Scientist: What surface does the binder cover on this CheX-like domain, from a Eubacteriales chemotaxis phosphatase protein?

The target sequence is: MIEKEKQQVLSIFDEAIYKVSHKLLRIELRKMTDANGWKPDETKEYYRGVIHMHGYLNATLIYYFPEELYDYIVRTMNCGSLPSEDERQLYIGEFINITCGHAISRLNDMLGKSTRITVPHLYARSDILEEIPEENRMVLPYQSEKGVLHVIACSD

The starting binder, an 88-residue miniprotein, is: MSKEEKFKELVRKVAEIRRRGIKKGDEEFFKSLFSRLNKLKEKAKKDKELDRMIGFLIRLLEVGKDLFDEEAQEELKEIIEEAKELLK

This is the structural model for those sequences.
Amino acid sequence: MIEKEKQQVLSIFDEAIYKVSHKLLRIELRKMTDANGWKPDETKEYYRGVIHMHGYLNATLIYYFPEELYDYIVRTMNCGSLPSEDERQLYIGEFINITCGHAISRLNDMLGKSTRITVPHLYARSDILEEIPEENRMVLPYQSEKGVLHVIACSD
Amino acid sequence: MSKEEKFKELVRKVAEIRRRGIKKGDEEFFKSLFSRLNKLKEKAKKDKELDRMIGFLIRLLEVGKDLFDEEAQEELKEIIEEAKELLK
């Protein structure tokens, strides 16, 4: 991938995260400028979801939600009340789906190429994920008043 | 079923419909869909909770309008008819 194209992809994804969070949830998730090297804290449990891109772009995206942001998203989508476990998974999956899908739809138009996304998969907080080597990953941190959403992008 | 519970059901239905893939929607269909939804929102203006709920539904459909396949148009029409029940 050409470096200029990579920057376009990242910019469109950053915009999608911001636009969706702002328009749908009335919260701002803004790309951080100095967050290289973040790693999940092994002593913490995270709310995690995974979505895959395949076609022209091939990558796995892992969303790590801080608890306060996760709680805010699911409650906002559920009229303010705490949803059941299955409903929480549906709402978080919807957030992941819309942010990634919004970005990919725009990228497909801009590049004249086809990339598809999978249905998001949500992990139980205690599930163990295999560690991804640093050379194969990129950390995308998004600051909000409810904490930092980290999206780890792994080239396939 | 309360209005709140019906609204939650509509939000979940939209999420389920949208899981089927990325496709650019029919521009005229979505233009008509949002026109109808905005009319419903105008009718709901005097009820703060209904105004908020319909507003959220509009935003939910709008931010992800490109994530609906061709079969979704009939399902979205059904969602609009169900949203009309919230005005009773």
């Amino acid at each position: 991938m050409i470096e200029k194209e990579k920057q376009q992809v990242l910019s469109i994804f950053d915009e999608a995260i911001y636009k969706v969070s702002h328009k749908l949830l009335r919260i701002e998730l803004r790309k951080m400028t100095d967050a290289n090297g973040w790693k999940p804290d092994e002593t913490k449990e995270y709310y995690r979801g995974v979505i895959h891109m395949h076609g022209y772009l091939n990558a796995t995206l892992i969303y790590y939600f801080p608890e306060e942001l996760y709680d805010y998203i699911v409650r906002t989508m559920n009229c303010g009340s705490l949803p059941s476990e299955d409903e929480r998974q549906l709402y978080i999956g919807e957030f992941i789906n819309i942010t990634c899908g919004h970005a990919i739809s725009r990228l497909n138009d801009m590049l004249g190429k086809s990339t598809r996304i999978t249905v998001p998969h949500l992990y139980a907080r205690s599930d163990i994920l295999e560690e991804i080597p640093e050379e194969n990953r990129m950390v995308l941190p998004y600051q909000s008043e409810k904490g930092v959403l980290h999206v780890i992008a792994c080239s396939d | 079923m309360s209005k709140e519970e019906k609204f939650k059901e509509l939000v979940r239905k939209v999420a389920e419909i949208r899981r089927r893939g990325i496709k650019k929607g029919d521009e005229e269909f979505f233009k008509s869909l949002f026109s109808r939804l905005n009319k419903l929102k105008e009718k709901a203006k005097k009820d703060k909770e209904l105004d908020r709920m319909i507003g959220f539904l509009i935003r939910l459909l709008e931010v992800g309008k490109d994530l609906f396949d061709e079969e979704a148009q009939e399902e979205l029409k059904e969602i609009i008819e169900e949203a009309k029940e919230l005005l009773k």

Colleague: A mostly helical face, where the target's Leu24, Met77, Leu90, Tyr91 and Ile98 lie among polar residues such as Glu94 and Asn97. The binder covers it with its first and third helices and nearby loops. All structures and binding outcomes here are model predictions, not measurements. Each round changes the reference, the best binder so far, and only an improvement replaces it.

Scientist: What comes of Ala15 to Gly with Arg18 to Ser, in the first helix?

Colleague: The model finds binding far less likely. Gly15 gives up alanine's packing on the target's Leu90, Ser18 trades a salt bridge to the target's Glu94 for a hydrogen bond, and the binder shifts. Either change could be responsible.

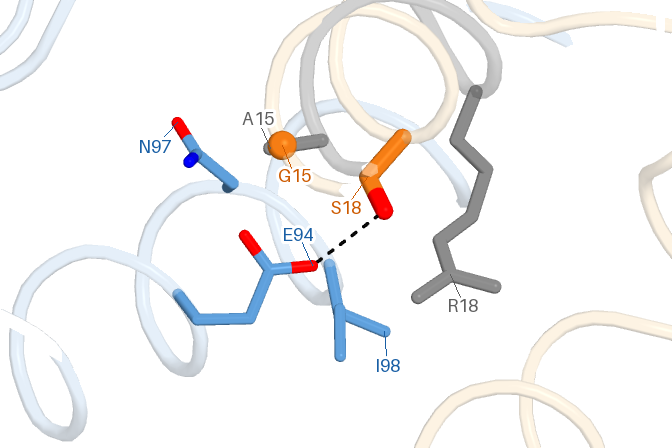
Ala15 to Gly and Arg18 to Ser near the target's Glu94, Asn97 and Ile98, with old side chains gray, new ones orange and target residues blue. In every panel, a dashed line is a polar contact in that particular model; the text counts only contacts that most of the models share.

Scientist: And Ile22 to Leu with Val63 to Gln?

Colleague: Predicted binding is much less likely, and the model cannot place the binder reliably. Loop residue Ile22 ordinarily rests on the target's Ile104 and Ile117, and third-helix Val63 on its Leu24 and Ile98. Polar glutamine may suit that greasy spot poorly, but the effects cannot be separated.

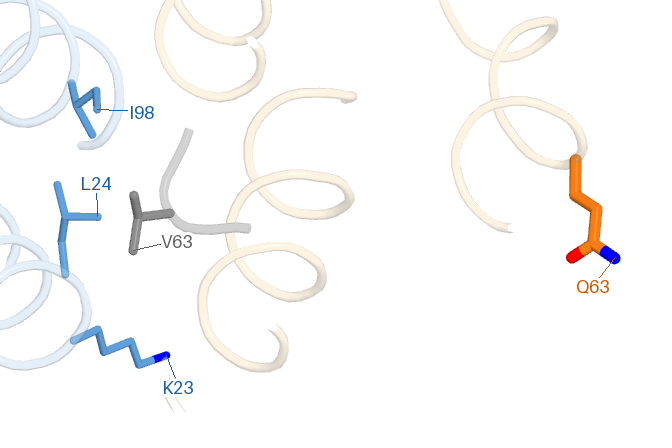
Val63 to Gln, laid onto the earlier pose, beside the target's Lys23, Leu24 and Ile98.

Scientist: How about Arg19 to Asp?

Colleague: Less likely to bind, by the model. Arginine reaches from the first helix to the target's Val119, whereas the short, negative aspartate holds no lasting contact, and the binder sits differently.

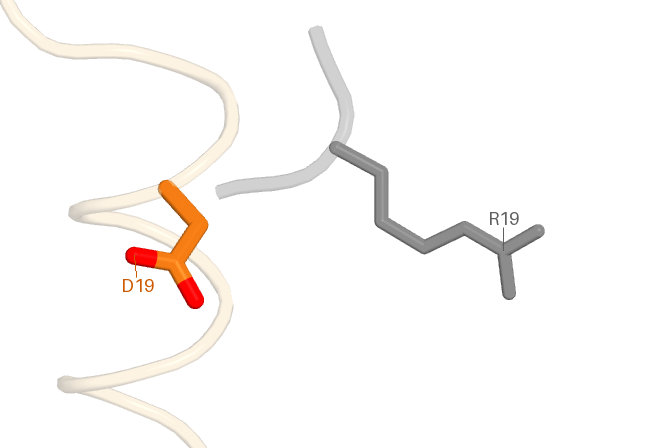
Arg19 to Asp, with no target residue close enough to draw.

Scientist: What does Ala83 to Ile do, in the fourth helix?

Colleague: It makes binding more likely in the model, so Ile83 enters the reference. Neither side chain steadily touches the target. The binder's Val11 gains the target's Tyr91, while contacts with the target's Ser105 and Leu24 drop away, leaving no clear explanation.

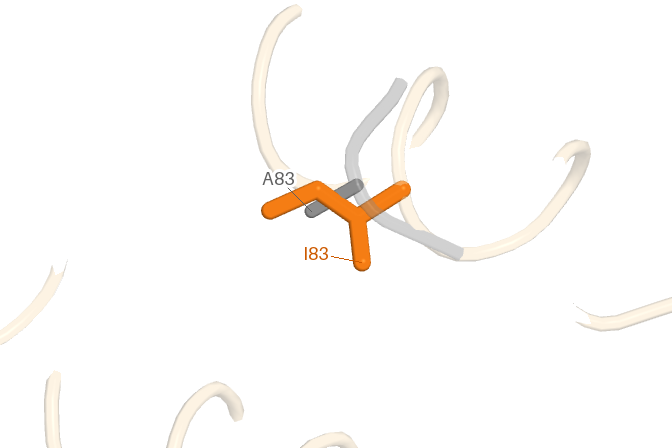
Ala83 to Ile, with no target residue within drawing range.

Scientist: Suppose we change Arg19 to Leu?

Colleague: The predicted chance of binding falls. Leucine packs against the target's Asn97 and Pro120 instead of Val119, and the binder's Arg12 loses a hydrogen bond to the target's Tyr91. The new packing apparently does not compensate.

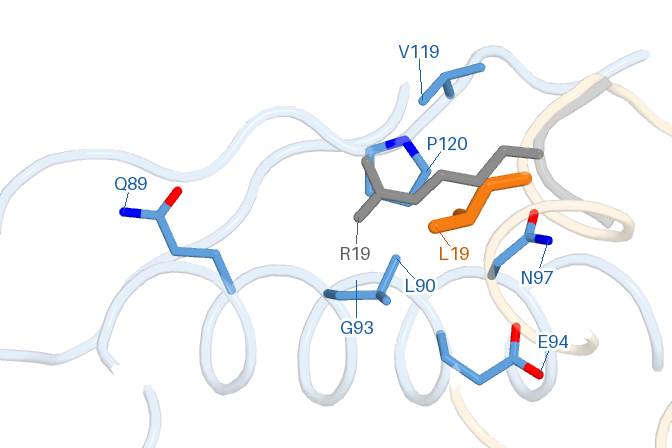
Arg19 to Leu near the target's Asn97, Val119 and Pro120.

Scientist: Arg12 to Phe together with Arg59 to Ala?

Colleague: That pair is far less likely to bind, the model says. Phe12 still lies on the target's Glu87 and Leu90, but cannot form arginine's salt bridge to Glu87 or hydrogen bond to Tyr91. In the third helix, Ala59 loses hydrogen bonds to the target's backbone at Lys23 and Leu24. Either polar loss could matter.

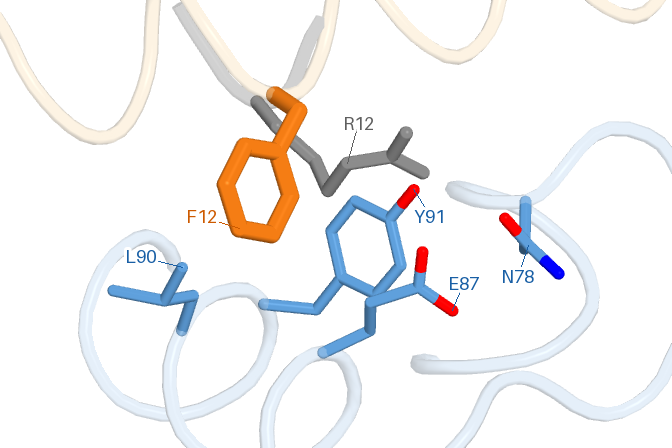
Arg12 to Phe beside the target's Glu87, Leu90 and Tyr91.

Scientist: What about Arg19 to Ser?

Colleague: Binding becomes much less likely by prediction. Serine only grazes the target's Asn97 and Val119, though that small loss hardly explains so large a drop.

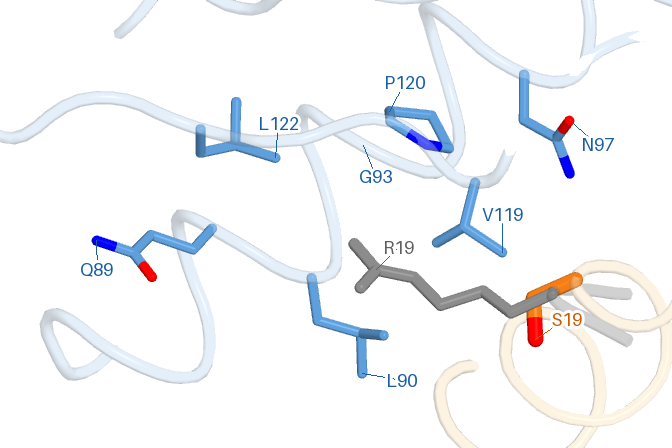
Arg19 to Ser near the target's Asn97 and Val119.

Scientist: And Arg18 to His?

Colleague: The model rates it more likely to bind, and His18 joins the reference. The salt bridge to the target's Glu94 and packing on its Ile98 give way to a hydrogen bond and packing with Glu94, plus a backbone hydrogen bond with Asn97. A compact polar ring seems to fit here, with no salt bridge required.

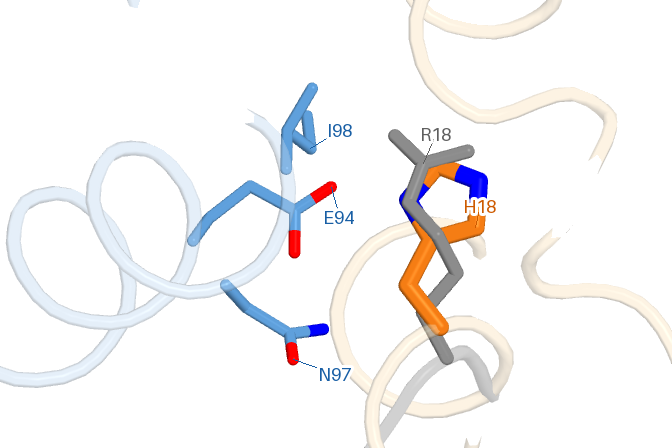
Arg18 to His beside the target's Glu94, Asn97 and Ile98.

Scientist: Does Gly25 to Pro matter?

Colleague: The modelled chance of binding stays about level, so glycine remains. Neither version of this loop residue keeps contact with the target, and a new salt bridge from the binder's Arg19 to the target's Glu94 brings no evident benefit.

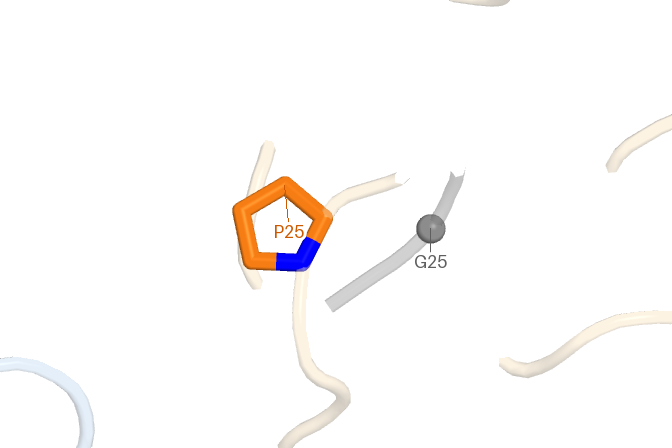
Gly25 to Pro, with no target residue near enough to show.

Scientist: What happens with Phe56 to Val?

Colleague: It is far less likely to bind, by the model. The ring on the third helix covers the target's Leu24 and Met77. Valine touches the target's Tyr91 instead, and the binder shifts, its Glu4 and Lys8 leaving the target's Cys79. That hydrophobic patch probably needs bulk.

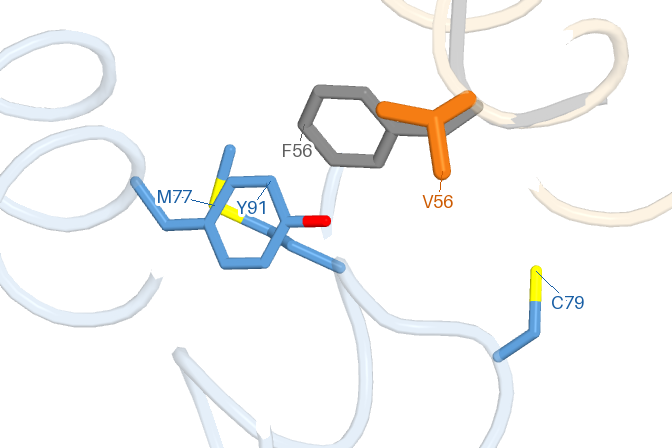
Phe56 to Val near the target's Met77, Cys79 and Tyr91.

Scientist: And Leu67 to Ala, in the loop after that helix?

Colleague: The predicted likelihood of binding drops sharply. Leucine lies against the target's Asn97 and Ile98, and alanine seems too short to reach them. The binder's Lys8 also loses the target's Cys79 and Ser81.

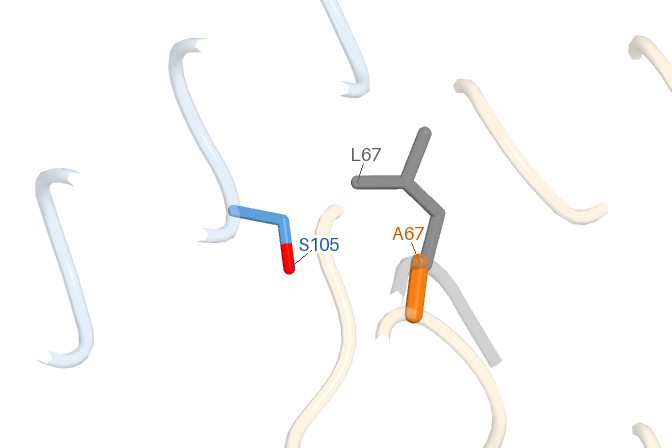
Leu67 to Ala near the target's Ser105.

Scientist: How does Phe7 to Trp with Ile22 to Leu fare?

Colleague: The model makes binding much less likely. On the first helix, Trp7 adds packing on the target's Met77 and Cys79 and a backbone hydrogen bond to Met77, where phenylalanine has no steady contact. Leu22 keeps the target's Gly101 and Ile104 but loses Ser105 and Ile117. Both variants with Leu22 suffer, which casts suspicion on its shape, but neither tests it alone.

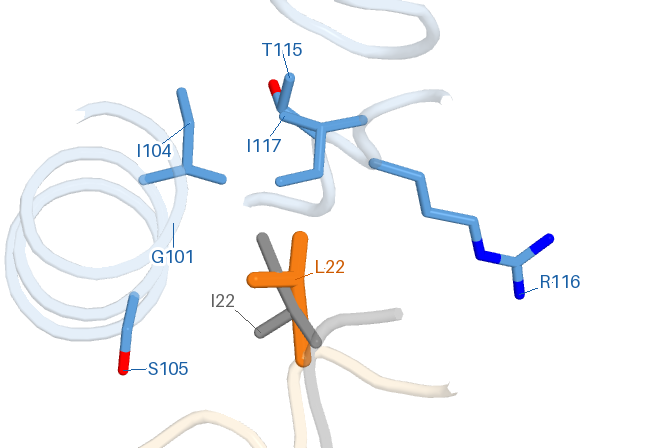
Ile22 to Leu among the target's Gly101, Ile104, Ser105 and Ile117.

Scientist: What of Ala15 to Ile with Gln73 to Glu?

Colleague: Together they are more likely to bind in the model, and both pass into the reference. Ile15 adds the target's Tyr91 to alanine's contacts with Leu90 and Glu94, and the binder's Lys8 forms a salt bridge with the target's Glu87. Position 73, on the fourth helix, stays off the interface. Fuller hydrophobic packing is plausible, but neither change can claim the credit alone.

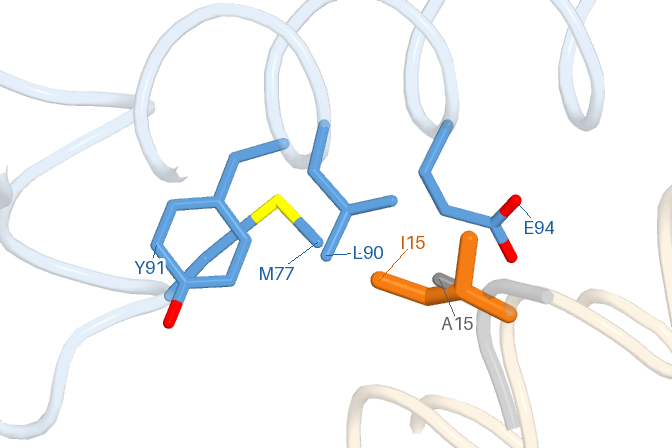
Ala15 to Ile beside the target's Met77, Leu90, Tyr91 and Glu94.

Scientist: And Ile22 to Val?

Colleague: About as likely to bind as the reference, by prediction, so isoleucine stays. Valine loses the target's Gly101 and Ile104 but holds Ser105 and Ile117. Like isoleucine, it branches next to the backbone, which may help preserve those contacts.

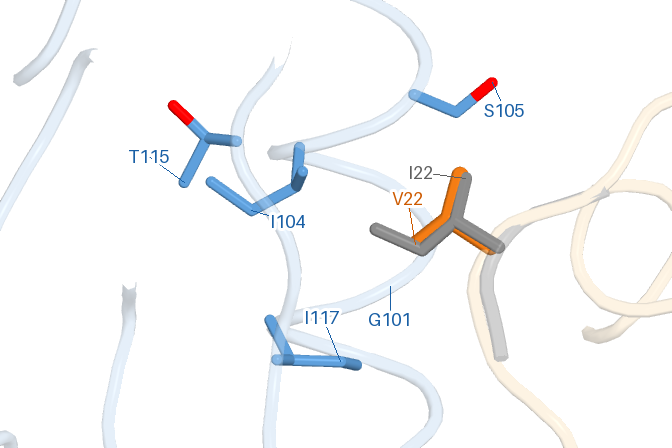
Ile22 to Val near the target's Ile104, Ser105 and Ile117.

Scientist: What follows from Arg12 to Gln with Ile15 to Gly?

Colleague: A far lower modelled chance of binding. Gln12 merely brushes the target's Leu90, Gly15 loses the packing on Leu90 and Tyr91, and the binder shifts. Glycine offers no side chain and tends to loosen helices, though again it has a partner change.

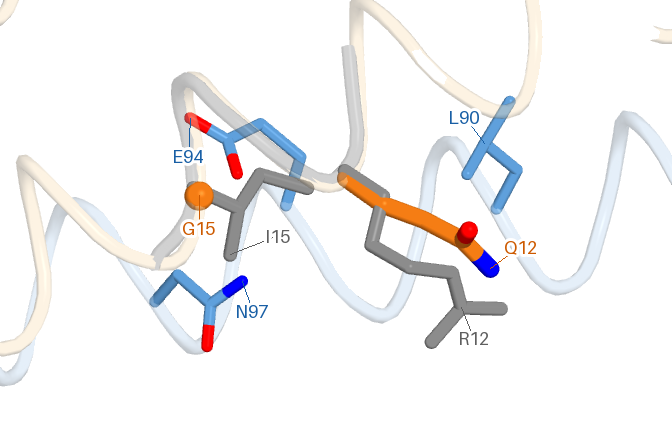
Ile15 to Gly and Arg12 to Gln near the target's Leu90, Glu94 and Asn97.

Scientist: How about Ile15 to Lys?

Colleague: By the model, binding is far less likely. Lysine touches the target's Leu90 and Glu94, but loses Tyr91 and forms no salt bridge. The binder's Glu4, Lys8 and Arg12 lose contacts too. This spot seems to prefer a nonpolar side chain despite the neighboring acid.

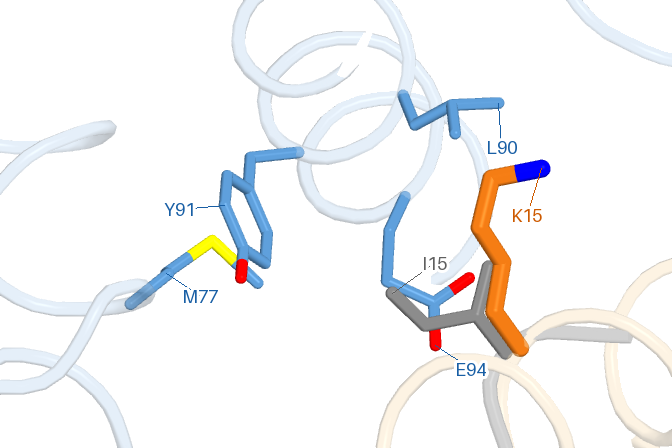
Ile15 to Lys beside the target's Leu90, Tyr91 and Glu94.

Scientist: Met53 to Tyr with Leu60 to Ile?

Colleague: The predicted odds of binding hardly move, and neither is kept. Like the residues they replace, Tyr53 packs on the target's Cys79, and third-helix Ile60 on its Leu24 and Glu94.

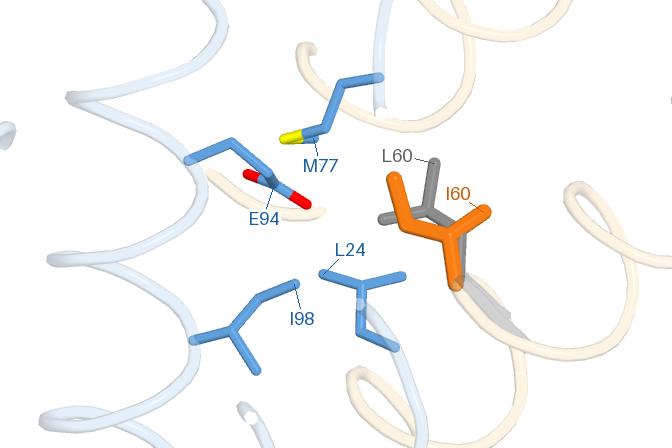
Leu60 to Ile near the target's Leu24, Glu94 and Ile98.

Scientist: And Arg19 to Thr?

Colleague: The model sees binding as about equally likely, so arginine stays. Threonine only skims the target's Asn97 and Val119, much as serine does in an earlier reference. The contacts do not explain their different outcomes, and length or charge alone cannot either.

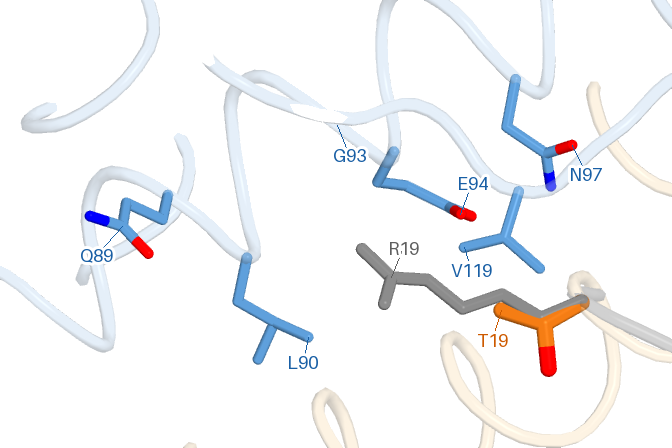
Arg19 to Thr near the target's Asn97 and Val119.

Scientist: Which design comes out best overall?

Colleague: The one carrying Ile15, His18, Glu73 and Ile83. It is predicted to be far more likely to bind than the start, with a confidently modelled interface.

Its sequence is: MSKEEKFKELVRKVIEIHRRGIKKGDEEFFKSLFSRLNKLKEKAKKDKELDRMIGFLIRLLEVGKDLFDEEAEEELKEIIEEIKELLK

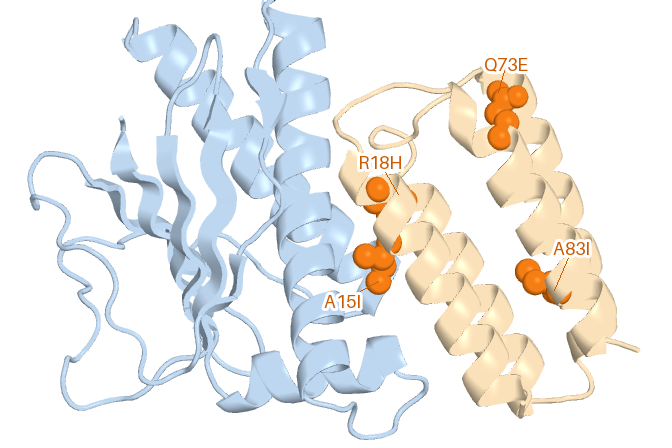
The final complex, with the target pale blue, the binder pale orange and the changed side chains as orange spheres.

Scientist: So what does this target want from a binder?

Colleague: The predictions favor hydrophobic side chains at three binder positions: bulky Phe56 over the target's Leu24 and Met77, Leu67 against its Asn97 and Ile98, and Ile15 against its Leu90 and Tyr91. They also favor histidine at 18, hydrogen bonding to the target's Glu94, and isoleucine or valine at 22, by the target's Ile117. Binder position 19 accepts arginine or threonine, and Ile83 helps for unclear reasons.

The predictions argue against shrinking binder residues 56 or 67, against lysine at 15, and against aspartate, leucine or serine at 19. Glycine at 15, leucine at 22, and replacing Arg12, Arg59 or Val63 also look risky, though that evidence comes only from paired changes.